Engineer: An exposed phenylalanine, on a strand beside two arginines, marks this site on 8-oxo-dGTP diphosphatase from Pseudomonadota.

The target sequence is: MIVVCGIVRKNSGLIICRRKKKPYESYWEFPGGKLEKGETKRQCLNRELGEELDIRVSIDRFFTVVSHNYDGVNIHLFCYLCSYLRGTIRLTEHQSFAVIRYSELLRFKLLEGNVKIAKKLKYLKFIN

The starting minibinder, our first baseline, is: QSEYIEEFKELMEFILIMLNPSPKAMRKLKELFEKFKKATSEEEYENVLIEAARIFDEALEKQ

A model of the two together, with the target as the first chain:
Amino acid sequence: MIVVCGIVRKNSGLIICRRKKKPYESYWEFPGGKLEKGETKRQCLNRELGEELDIRVSIDRFFTVVSHNYDGVNIHLFCYLCSYLRGTIRLTEHQSFAVIRYSELLRFKLLEGNVKIAKKLKYLKFIN
Amino acid sequence: QSEYIEEFKELMEFILIMLNPSPKAMRKLKELFEKFKKATSEEEYENVLIEAARIFDEALEKQ
């Protein structure tokens, strides 16, 4: 199963969102969703960020893909670096959000696949 | 298909910029490039990208 997420830079931080629904209620994740038939991964990401956060972004580049098995379902999470363009964040699928520096990501209870992303962002800080 | 090409290029750029790959790592990356050229399905493209990301992870762990 293909899932996409956006590592969205807003101001001097990254948007992360706290899950509202089970399984993994109250875990934190980068916003995104499941790829639907007939759309590209970038189209999916734009759609999901509009639906879940009511924002628009520029999708700047592909960052990485991470794989994780959640309850017997193998998920490939394709992650894109994004820049916030406009919109007031309004949540429809998450209970809360935060805008935090990437050095602070591992203080949050992240979904395991997102922990892998956070670790990569920490390393790349010294180069970008 | 074209989306996978861009994703592969961008991921390889991160690996090459970040890592100054050893000859051994370069051999693995060249093998992945050949697999990518031969890929014909979304699953094959996905598997190549996942393997490239693992080489990146392994290299980061050794630094």
């Amino acid at each position: 199963m293909i899932v996409v997420c956006g590592i969205v830079r807003k101001n001097s931080g990254l948007i992360i969102c706290r899950r509202k629904k089970k399984p993994y209620e109250s875990y934190w994740e980068f916003p995104g969703g499941k790829l639907e038939k007939g759309e590209t991964k970038r189209q999916c990401l734009n759609r999901e960020l509009g639906e879940e956060l009511d924002i628009r972004v520029s999708i700047d580049r592909f960052f990485t893909v991470v794989s994780h098995n959640y309850d017997g379902v193998n998920i490939h999470l394709f992650c894109y670096l994004c820049s916030y363009l406009r919109g007031t964040i309004r949540l429809t699928e998450h209970q809360s959000f935060a805008v935090i520096r990437y050095s602070e990501l591992l203080r949050f209870k992240l979904l395991e696949g997102n922990v892998k992303i956070a670790k990569k962002l920490k390393y790349l800080k010294f180069i970008n | 298909q074209s989306e996978y090409i861009e994703e592969f290029k961008e991921l390889m750029e991160f690996i090459l910029i970040m890592l100054n790959p050893s000859p051994k790592a370069m051999r693995k990356l060249k093998e992945l490039f050949e697999k990518f050229k031969k890929a014909t399905s979304e699953e094959e493209y996905e598997n190549v990208l996942i393997e490239a990301a693992r080489i990146f992870d392994e290299a980061l762990e050794k630094q």

How do they meet?

Analyst: Binder helix 1 lies across that residue, target Phe62, with acidic side chains facing target Lys41, Arg42 and Arg61. Binder helix 3 runs past target Val65 and His76 toward Lys120. All structures and effects of substitutions here are inferred from predictions, not measured.

Engineer: With binder tyrosine 4 to leucine and leucine 49 to isoleucine, would you call the variant stronger or weaker?

Analyst: Neither; predicted binding is comparable, and the baseline stays. Leu4 nearly leaves target Lys41, while Ile49 reaches target Phe62, perhaps an even trade.

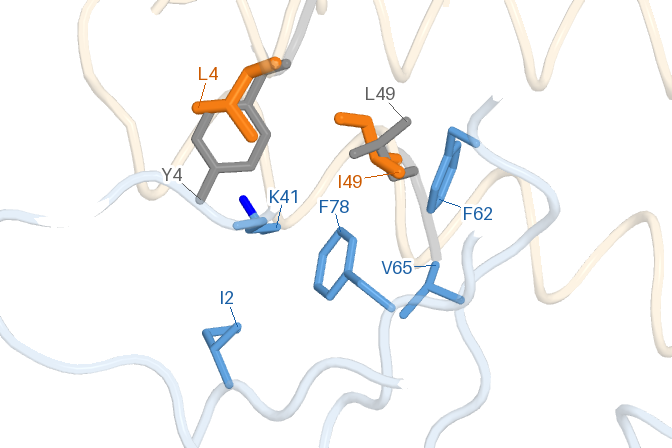
Tyrosine 4 to leucine and leucine 49 to isoleucine near target Lys41 and Phe62, with old side chains gray, new ones orange and target residues blue. Dashes in these pictures mark polar contacts in a single prediction; the text goes by what most predictions agree on, which may be fewer bonds.

Engineer: With glutamate 7 to valine and glutamate 46 to histidine, is binding tightened or loosened?

Analyst: Greatly loosened, in the prediction. His46 still touches target Ile2. Val7 keeps contact with target Phe62 but cannot replace the carboxylate's salt bridge to Lys41 or hydrogen bond to Tyr80, the likelier cost.

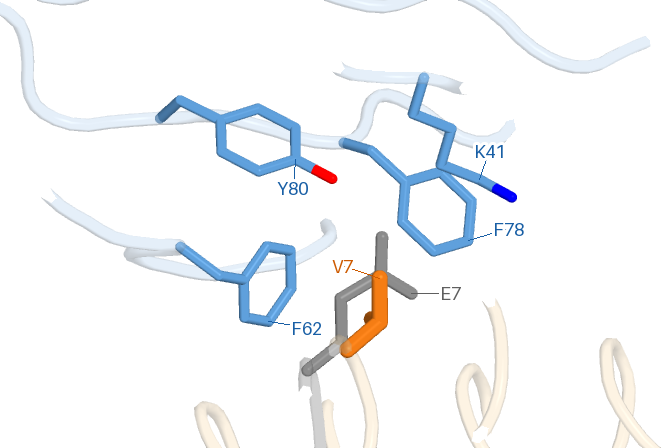
Glutamate 7 to valine beside target Lys41, Phe62 and Tyr80.

Engineer: In which direction do phenylalanine 14 to isoleucine and alanine 53 to isoleucine push binding?

Analyst: Downward, as modelled. Ile14 retains target Arg61 and Phe63 but loses Leu124. Ile53 presses on target Thr64 and Val65, and binder Ile50 loses Val65, which may reflect crowding.

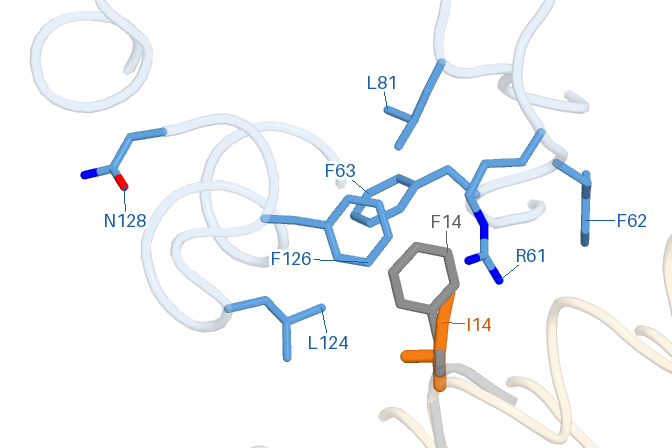
Phenylalanine 14 to isoleucine near target Arg61, Phe63 and Leu124.

Engineer: How do leucine 11 to tyrosine, glutamate 46 to aspartate, leucine 49 to alanine and leucine 60 to phenylalanine alter the interaction?

Analyst: It is predicted to be greatly diminished. Tyr11 extends from target Phe62 to Phe63 and Thr64, Asp46 pairs with target Lys41, and Phe60 trades target Lys120 for Lys119. The binder shifts, possibly to accommodate the larger rings.

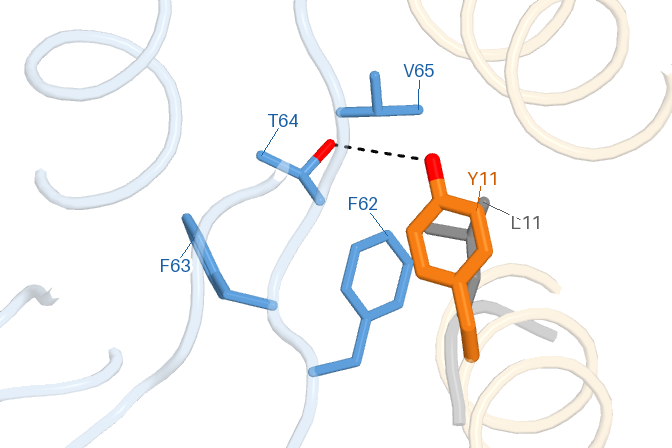
Leucine 11 to tyrosine against target Phe62, Phe63 and Thr64.

Engineer: Would glutamate 6 to arginine and glutamate 46 to leucine make a stronger or weaker binder?

Analyst: Stronger, by prediction, so this becomes the baseline. Leu46 moves from target Ile2 to His76 and Phe78, rings that suit a nonpolar partner. Arg6 lies against target Arg42 despite their like charges. Neither substitution can be credited alone.

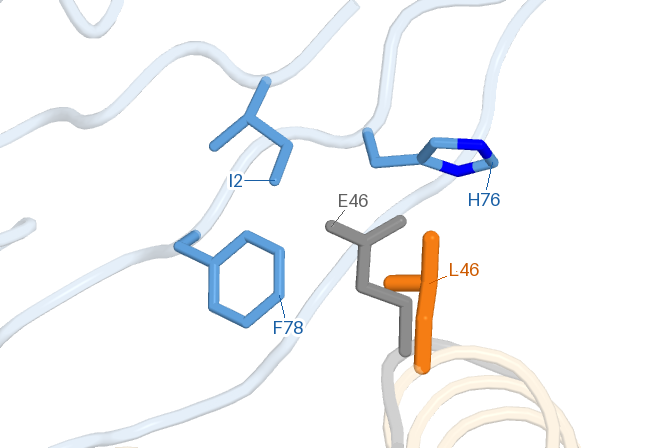
Glutamate 46 to leucine near target Ile2, His76 and Phe78.

Engineer: Do tyrosine 4 to glutamate, phenylalanine 14 to aspartate, leucine 49 to glutamine and isoleucine 50 to leucine tighten or loosen binding?

Analyst: They loosen it sharply in the model. Asp14 bridges to target Arg61 but abandons Phe63 and Leu81. Glu4 loses target Phe78, and Leu50 swaps target His76 for Val65. The combined loss of packing may outweigh the new salt bridge.

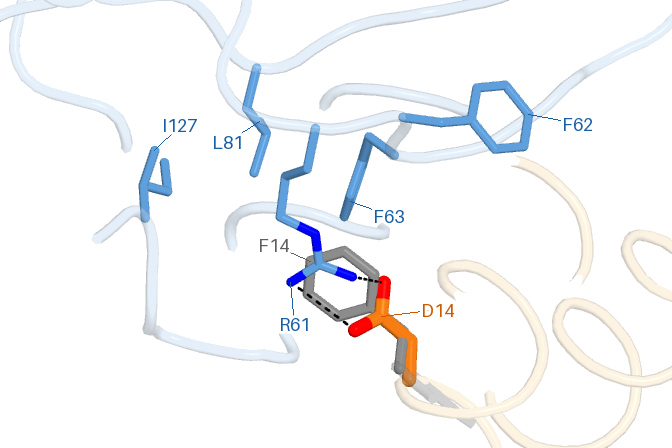
Phenylalanine 14 to aspartate near target Arg61, Phe63 and Leu81.

Engineer: Which way do glutamate 7 to aspartate and aspartate 57 to glutamate push binding?

Analyst: Nowhere; predicted binding stays put, as does the baseline. Asp7 keeps its bonds to target Lys41 and Tyr80 and adds Arg42, while Glu57 still pairs with target Lys120. Both acids survive, which probably explains the tolerance.

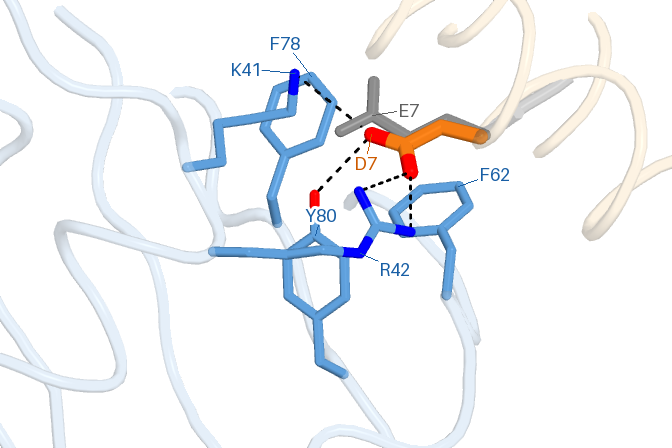
Glutamate 7 to aspartate beside target Lys41, Arg42 and Tyr80.

Engineer: How do glutamate 10 to aspartate and leucine 46 to asparagine alter the interaction?

Analyst: They leave it about unaltered in the prediction, and neither is kept. The shorter Asp10 loses target Arg42 but retains hydrogen bonds with Arg61 and the Phe62 backbone. Asn46 still touches target Phe78 and bonds to Lys41, so leucine seems optional there.

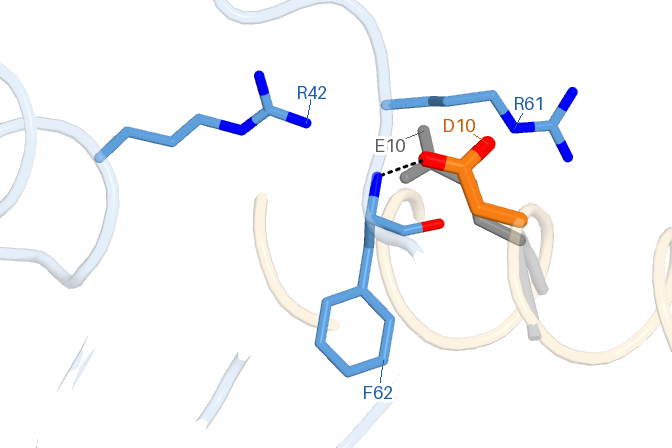
Glutamate 10 to aspartate near target Arg42, Arg61 and Phe62.

Engineer: Stronger or weaker with arginine 6 to glutamine, leucine 11 to glutamine, methionine 18 to glutamine and leucine 19 to glutamine?

Analyst: Much weaker, as computed. Gln6 leaves target Arg42, and Gln11 sets a polar amide against target Phe62, probably a poor match. Binder positions 18 and 19 have little contact before or after.

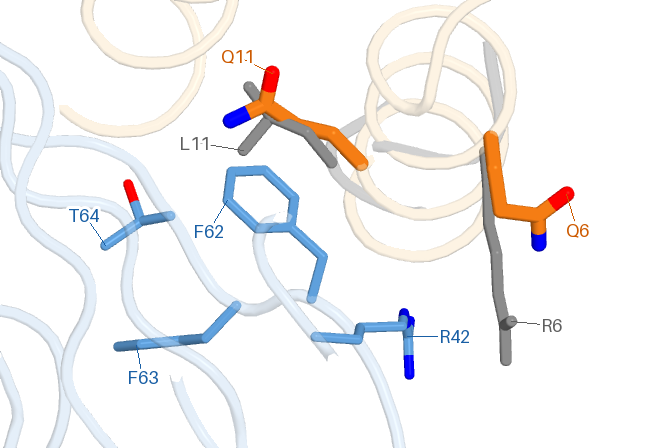
Leucine 11 to glutamine and arginine 6 to glutamine near target Phe62 and Arg42.

Engineer: With glutamate 7 to aspartate, phenylalanine 14 to threonine, alanine 53 to glycine and aspartate 57 to glutamate, is binding tightened or loosened?

Analyst: Tightened, by the look of the model, and all four enter the baseline. Thr14 replaces ring packing with a hydrogen bond to target Arg61. Gly53 bonds to target Lys120 through its backbone, perhaps helped by having no side chain. The two acid swaps are neutral by themselves, so the gain appears to need Thr14, Gly53 or both.

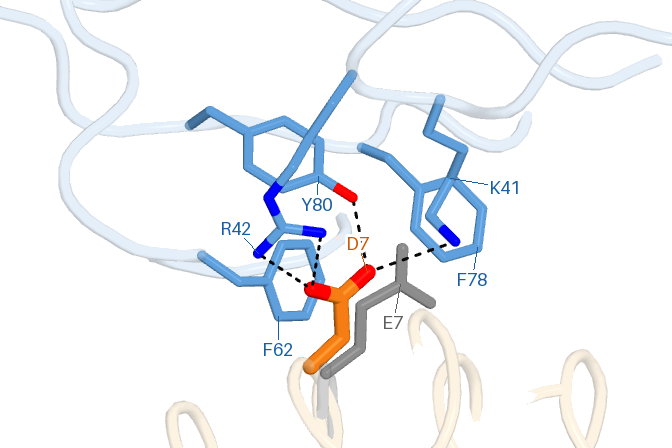
Glutamate 7 to aspartate among target Lys41, Arg42, Phe62 and Tyr80.

Engineer: In which direction do arginine 6 to glutamate, methionine 18 to tryptophan, leucine 49 to methionine and glycine 53 to tryptophan push binding?

Analyst: Steeply downward, by prediction, although Glu6 bridges to target Arg42. Trp18 only grazes target Leu124, and Met49 moves from target Phe78 to Phe62. Trp53 meets target Val65, Val66 and Lys116 but loses the bond to Lys120; its bulk may hold the helix away.

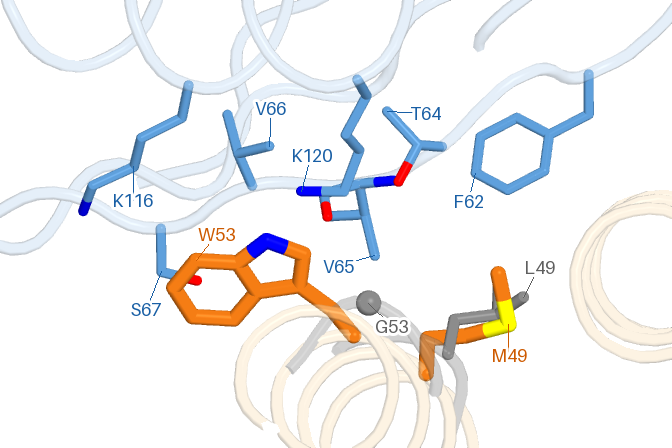
Glycine 53 to tryptophan and leucine 49 to methionine near target Phe62, Val65 and Lys120.

Engineer: How do glutamate 10 to phenylalanine, leucine 11 to glutamate, leucine 49 to valine and phenylalanine 56 to histidine alter the interaction?

Analyst: The modelled interaction is greatly diminished. Phe10 loses its hydrogen bonds to target Arg61 and Phe62, and Glu11 leaves that phenylalanine. His56 keeps target Lys120 but loses Phe63, Thr64 and Leu124. Both helices give up well-matched contacts, plausibly compounding the damage.

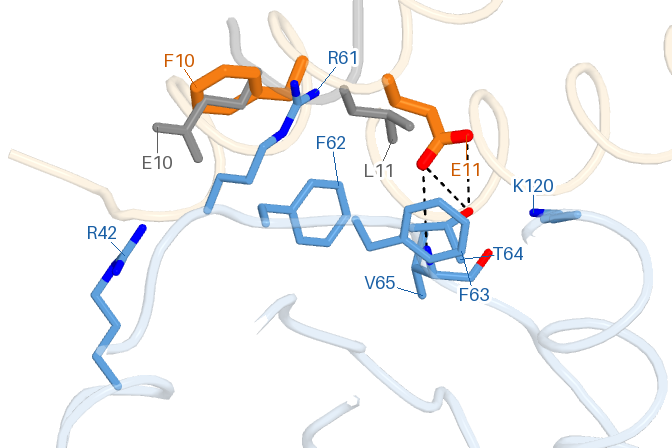
Leucine 11 to glutamate and glutamate 10 to phenylalanine near target Arg61, Phe62 and Thr64.

Engineer: Would leucine 11 to alanine, glutamate 13 to glutamine, isoleucine 50 to phenylalanine and glutamate 57 to arginine give a stronger or weaker binder?

Analyst: A far weaker one is expected. Gln13 and Arg57 forfeit salt bridges to target Arg61 and Lys120 respectively, and Ala11 loses target Thr64. Phe50 spreads from target His76 onto Val65, Val66 and Ser67, apparently without compensating.

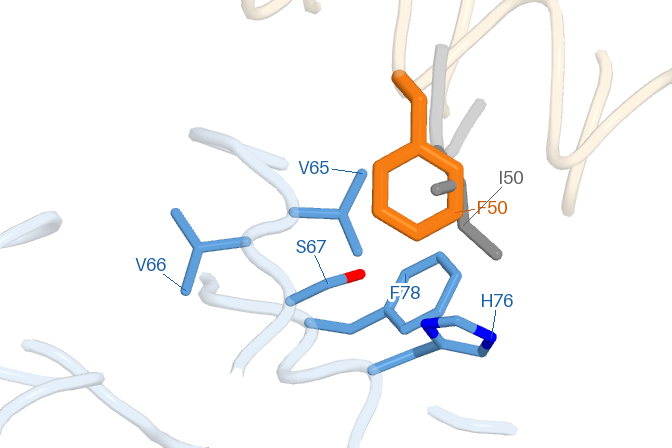
Isoleucine 50 to phenylalanine against target Val65, Val66, Ser67 and His76.

Engineer: Do leucine 19 to glutamate, glycine 53 to threonine, glutamate 57 to asparagine and glutamine 63 to arginine tighten or loosen binding?

Analyst: Predicted binding loosens greatly. Thr53 touches target Val65 but loses the bond to Lys120, and Asn57 offers that lysine only a neutral hydrogen bond. Glu19 and Arg63 largely release target Tyr123, so this whole end probably grips less well.

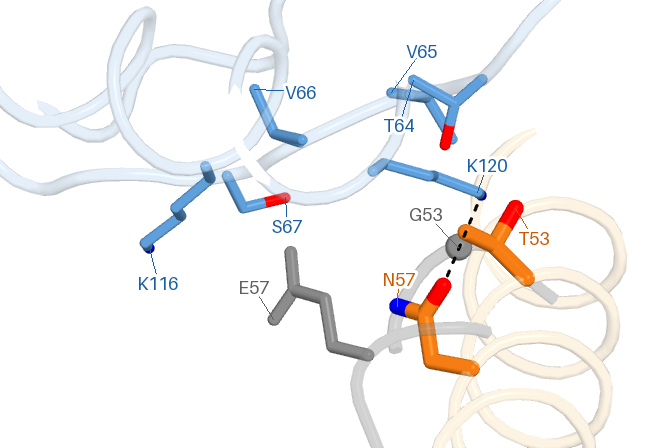
Glutamate 57 to asparagine and glycine 53 to threonine near target Val65 and Lys120.

Engineer: Which way do tyrosine 4 to lysine, glutamate 10 to serine, leucine 11 to threonine and leucine 19 to phenylalanine push binding?

Analyst: Far downward, in the model. Thr11 loses target Thr64, and binder Glu3 lets go of target Lys41, possibly repelled in turn by a changed charge balance around Lys4. Ser10 loses target Arg42, though the tolerated aspartate does too. Phe19 keeps target Tyr123.

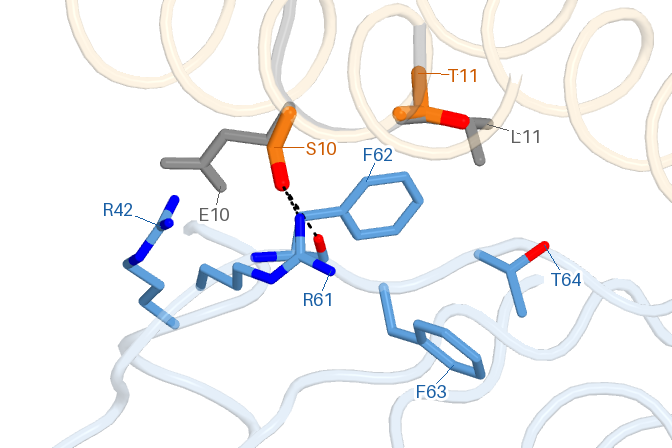
Glutamate 10 to serine and leucine 11 to threonine near target Arg42, Phe62 and Thr64.

Engineer: How do phenylalanine 56 to isoleucine and glutamate 57 to arginine alter the interaction?

Analyst: It is sharply diminished, as computed. Ile56 cannot span target Phe63, Thr64 and Leu124 as the ring does. Arg57 replaces a salt bridge with a like charge near target Lys120. Either could be responsible.

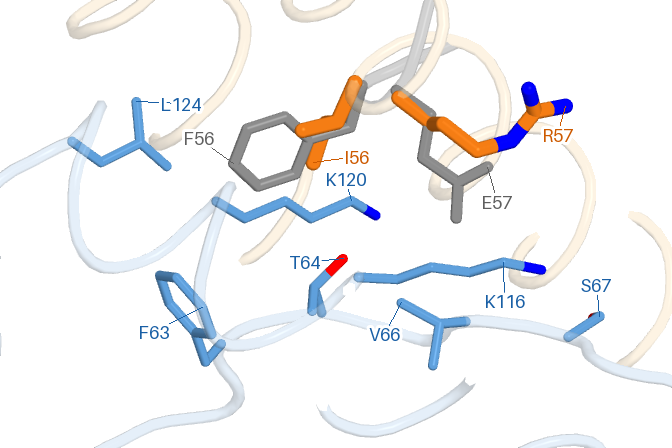
Phenylalanine 56 to isoleucine and glutamate 57 to arginine near target Phe63, Lys120 and Leu124.

Engineer: Stronger or weaker with tyrosine 4 to phenylalanine, isoleucine 5 to glutamate, tyrosine 45 to lysine and alanine 59 to valine?

Analyst: Stronger, by prediction, and this is the new baseline. None of the four steadily touches the target. Binder Leu19 gains target Leu124, while the salt bridges to target Lys41 disappear. The contacts don't explain this gain.

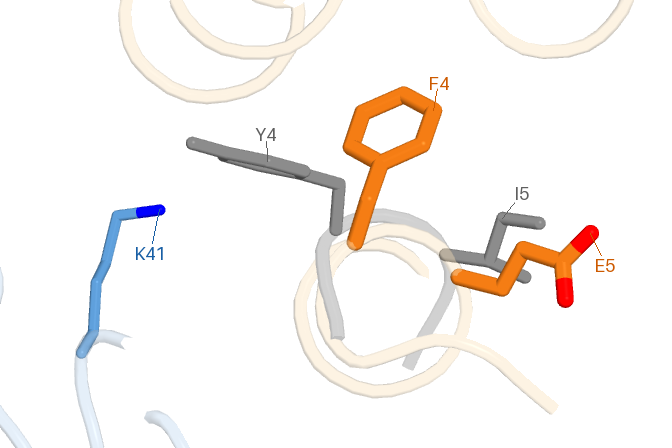
Tyrosine 4 to phenylalanine and isoleucine 5 to glutamate, with target Lys41.

Engineer: With glutamate 3 to glutamine, aspartate 7 to glutamate, phenylalanine 56 to methionine and glutamate 57 to serine, is binding tightened or loosened?

Analyst: Loosened, according to the model. Gln3 loses its bonds to target Lys41 and Arg42, and Glu7 switches from Arg42 to Lys41. Met56 loses target Thr64 and Leu124, and Ser57 only hydrogen-bonds to target Lys120. The cost may be shared.

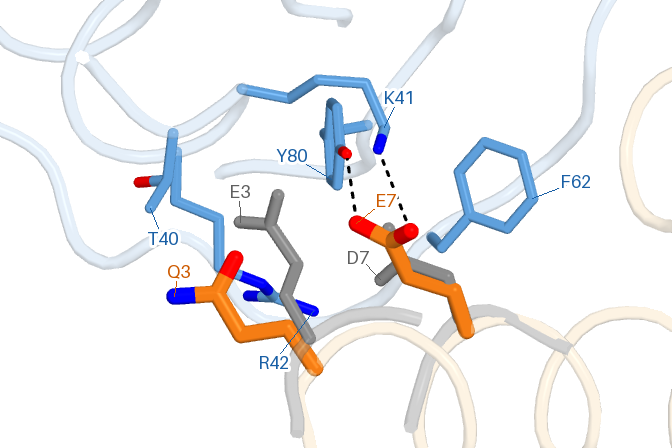
Aspartate 7 to glutamate and glutamate 3 to glutamine near target Lys41, Arg42 and Tyr80.

Engineer: In which direction do glutamate 10 to aspartate and arginine 54 to lysine push binding?

Analyst: Nowhere much, by prediction, so the baseline stands. Asp10 again loses target Arg42 while holding Arg61 and Phe62. Lys54 gives up only glancing contact with target Ser67 and His76.

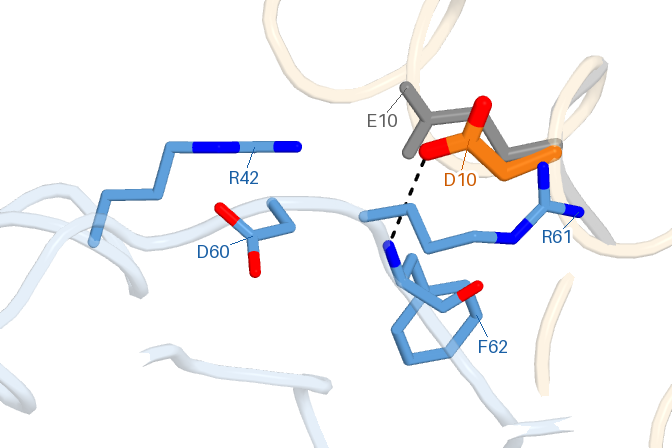
Glutamate 10 to aspartate beside target Arg42, Arg61 and Phe62.

Engineer: Which design comes out best overall?

Analyst: The baseline carrying Phe4, Glu5, Arg6, Asp7, Thr14, Lys45, Leu46, Gly53, Glu57 and Val59. It is predicted to bind far better than the start, with a confidently modelled interface.

Its sequence is: QSEFERDFKELMETILIMLNPSPKAMRKLKELFEKFKKATSEEEKLNVLIEAGRIFEEVLEKQ

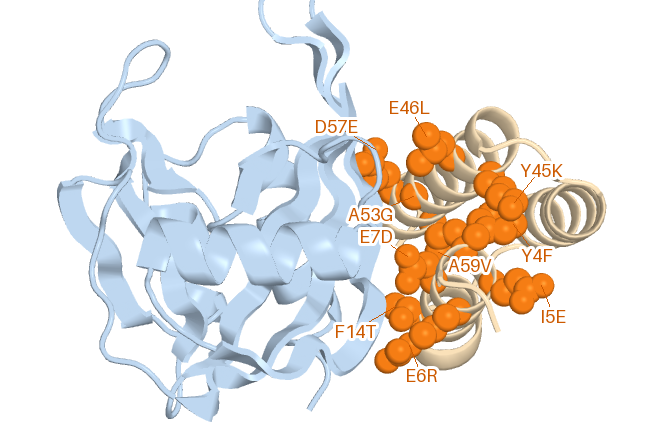
The final complex, target pale blue and binder pale orange, with side chains that differ from the start as orange spheres.

Engineer: What does this target want from a binder?

Analyst: The predictions favor acids at binder positions 3, 7, 10 and 13, facing the target's Lys41, Arg42, Arg61 and Tyr80, and another at 57 for target Lys120. Aspartate or glutamate serves at 7, 10 and 57.

They also favor binder Leu11 on target Phe62, and binder Phe56 across target Phe63, Thr64 and Leu124. Glycine at 53 and threonine at 14 do well together, bonding to target Lys120 and Arg61. Binder positions 46 and 49 cover target Phe78 and allow some variation.

Because substitutions come in groups, the cautions are inferences: avoid bulk at 53, arginine at 57, replacing Leu11 or Phe56, and removing those acids. Extra contacts alone do not ensure better predicted binding.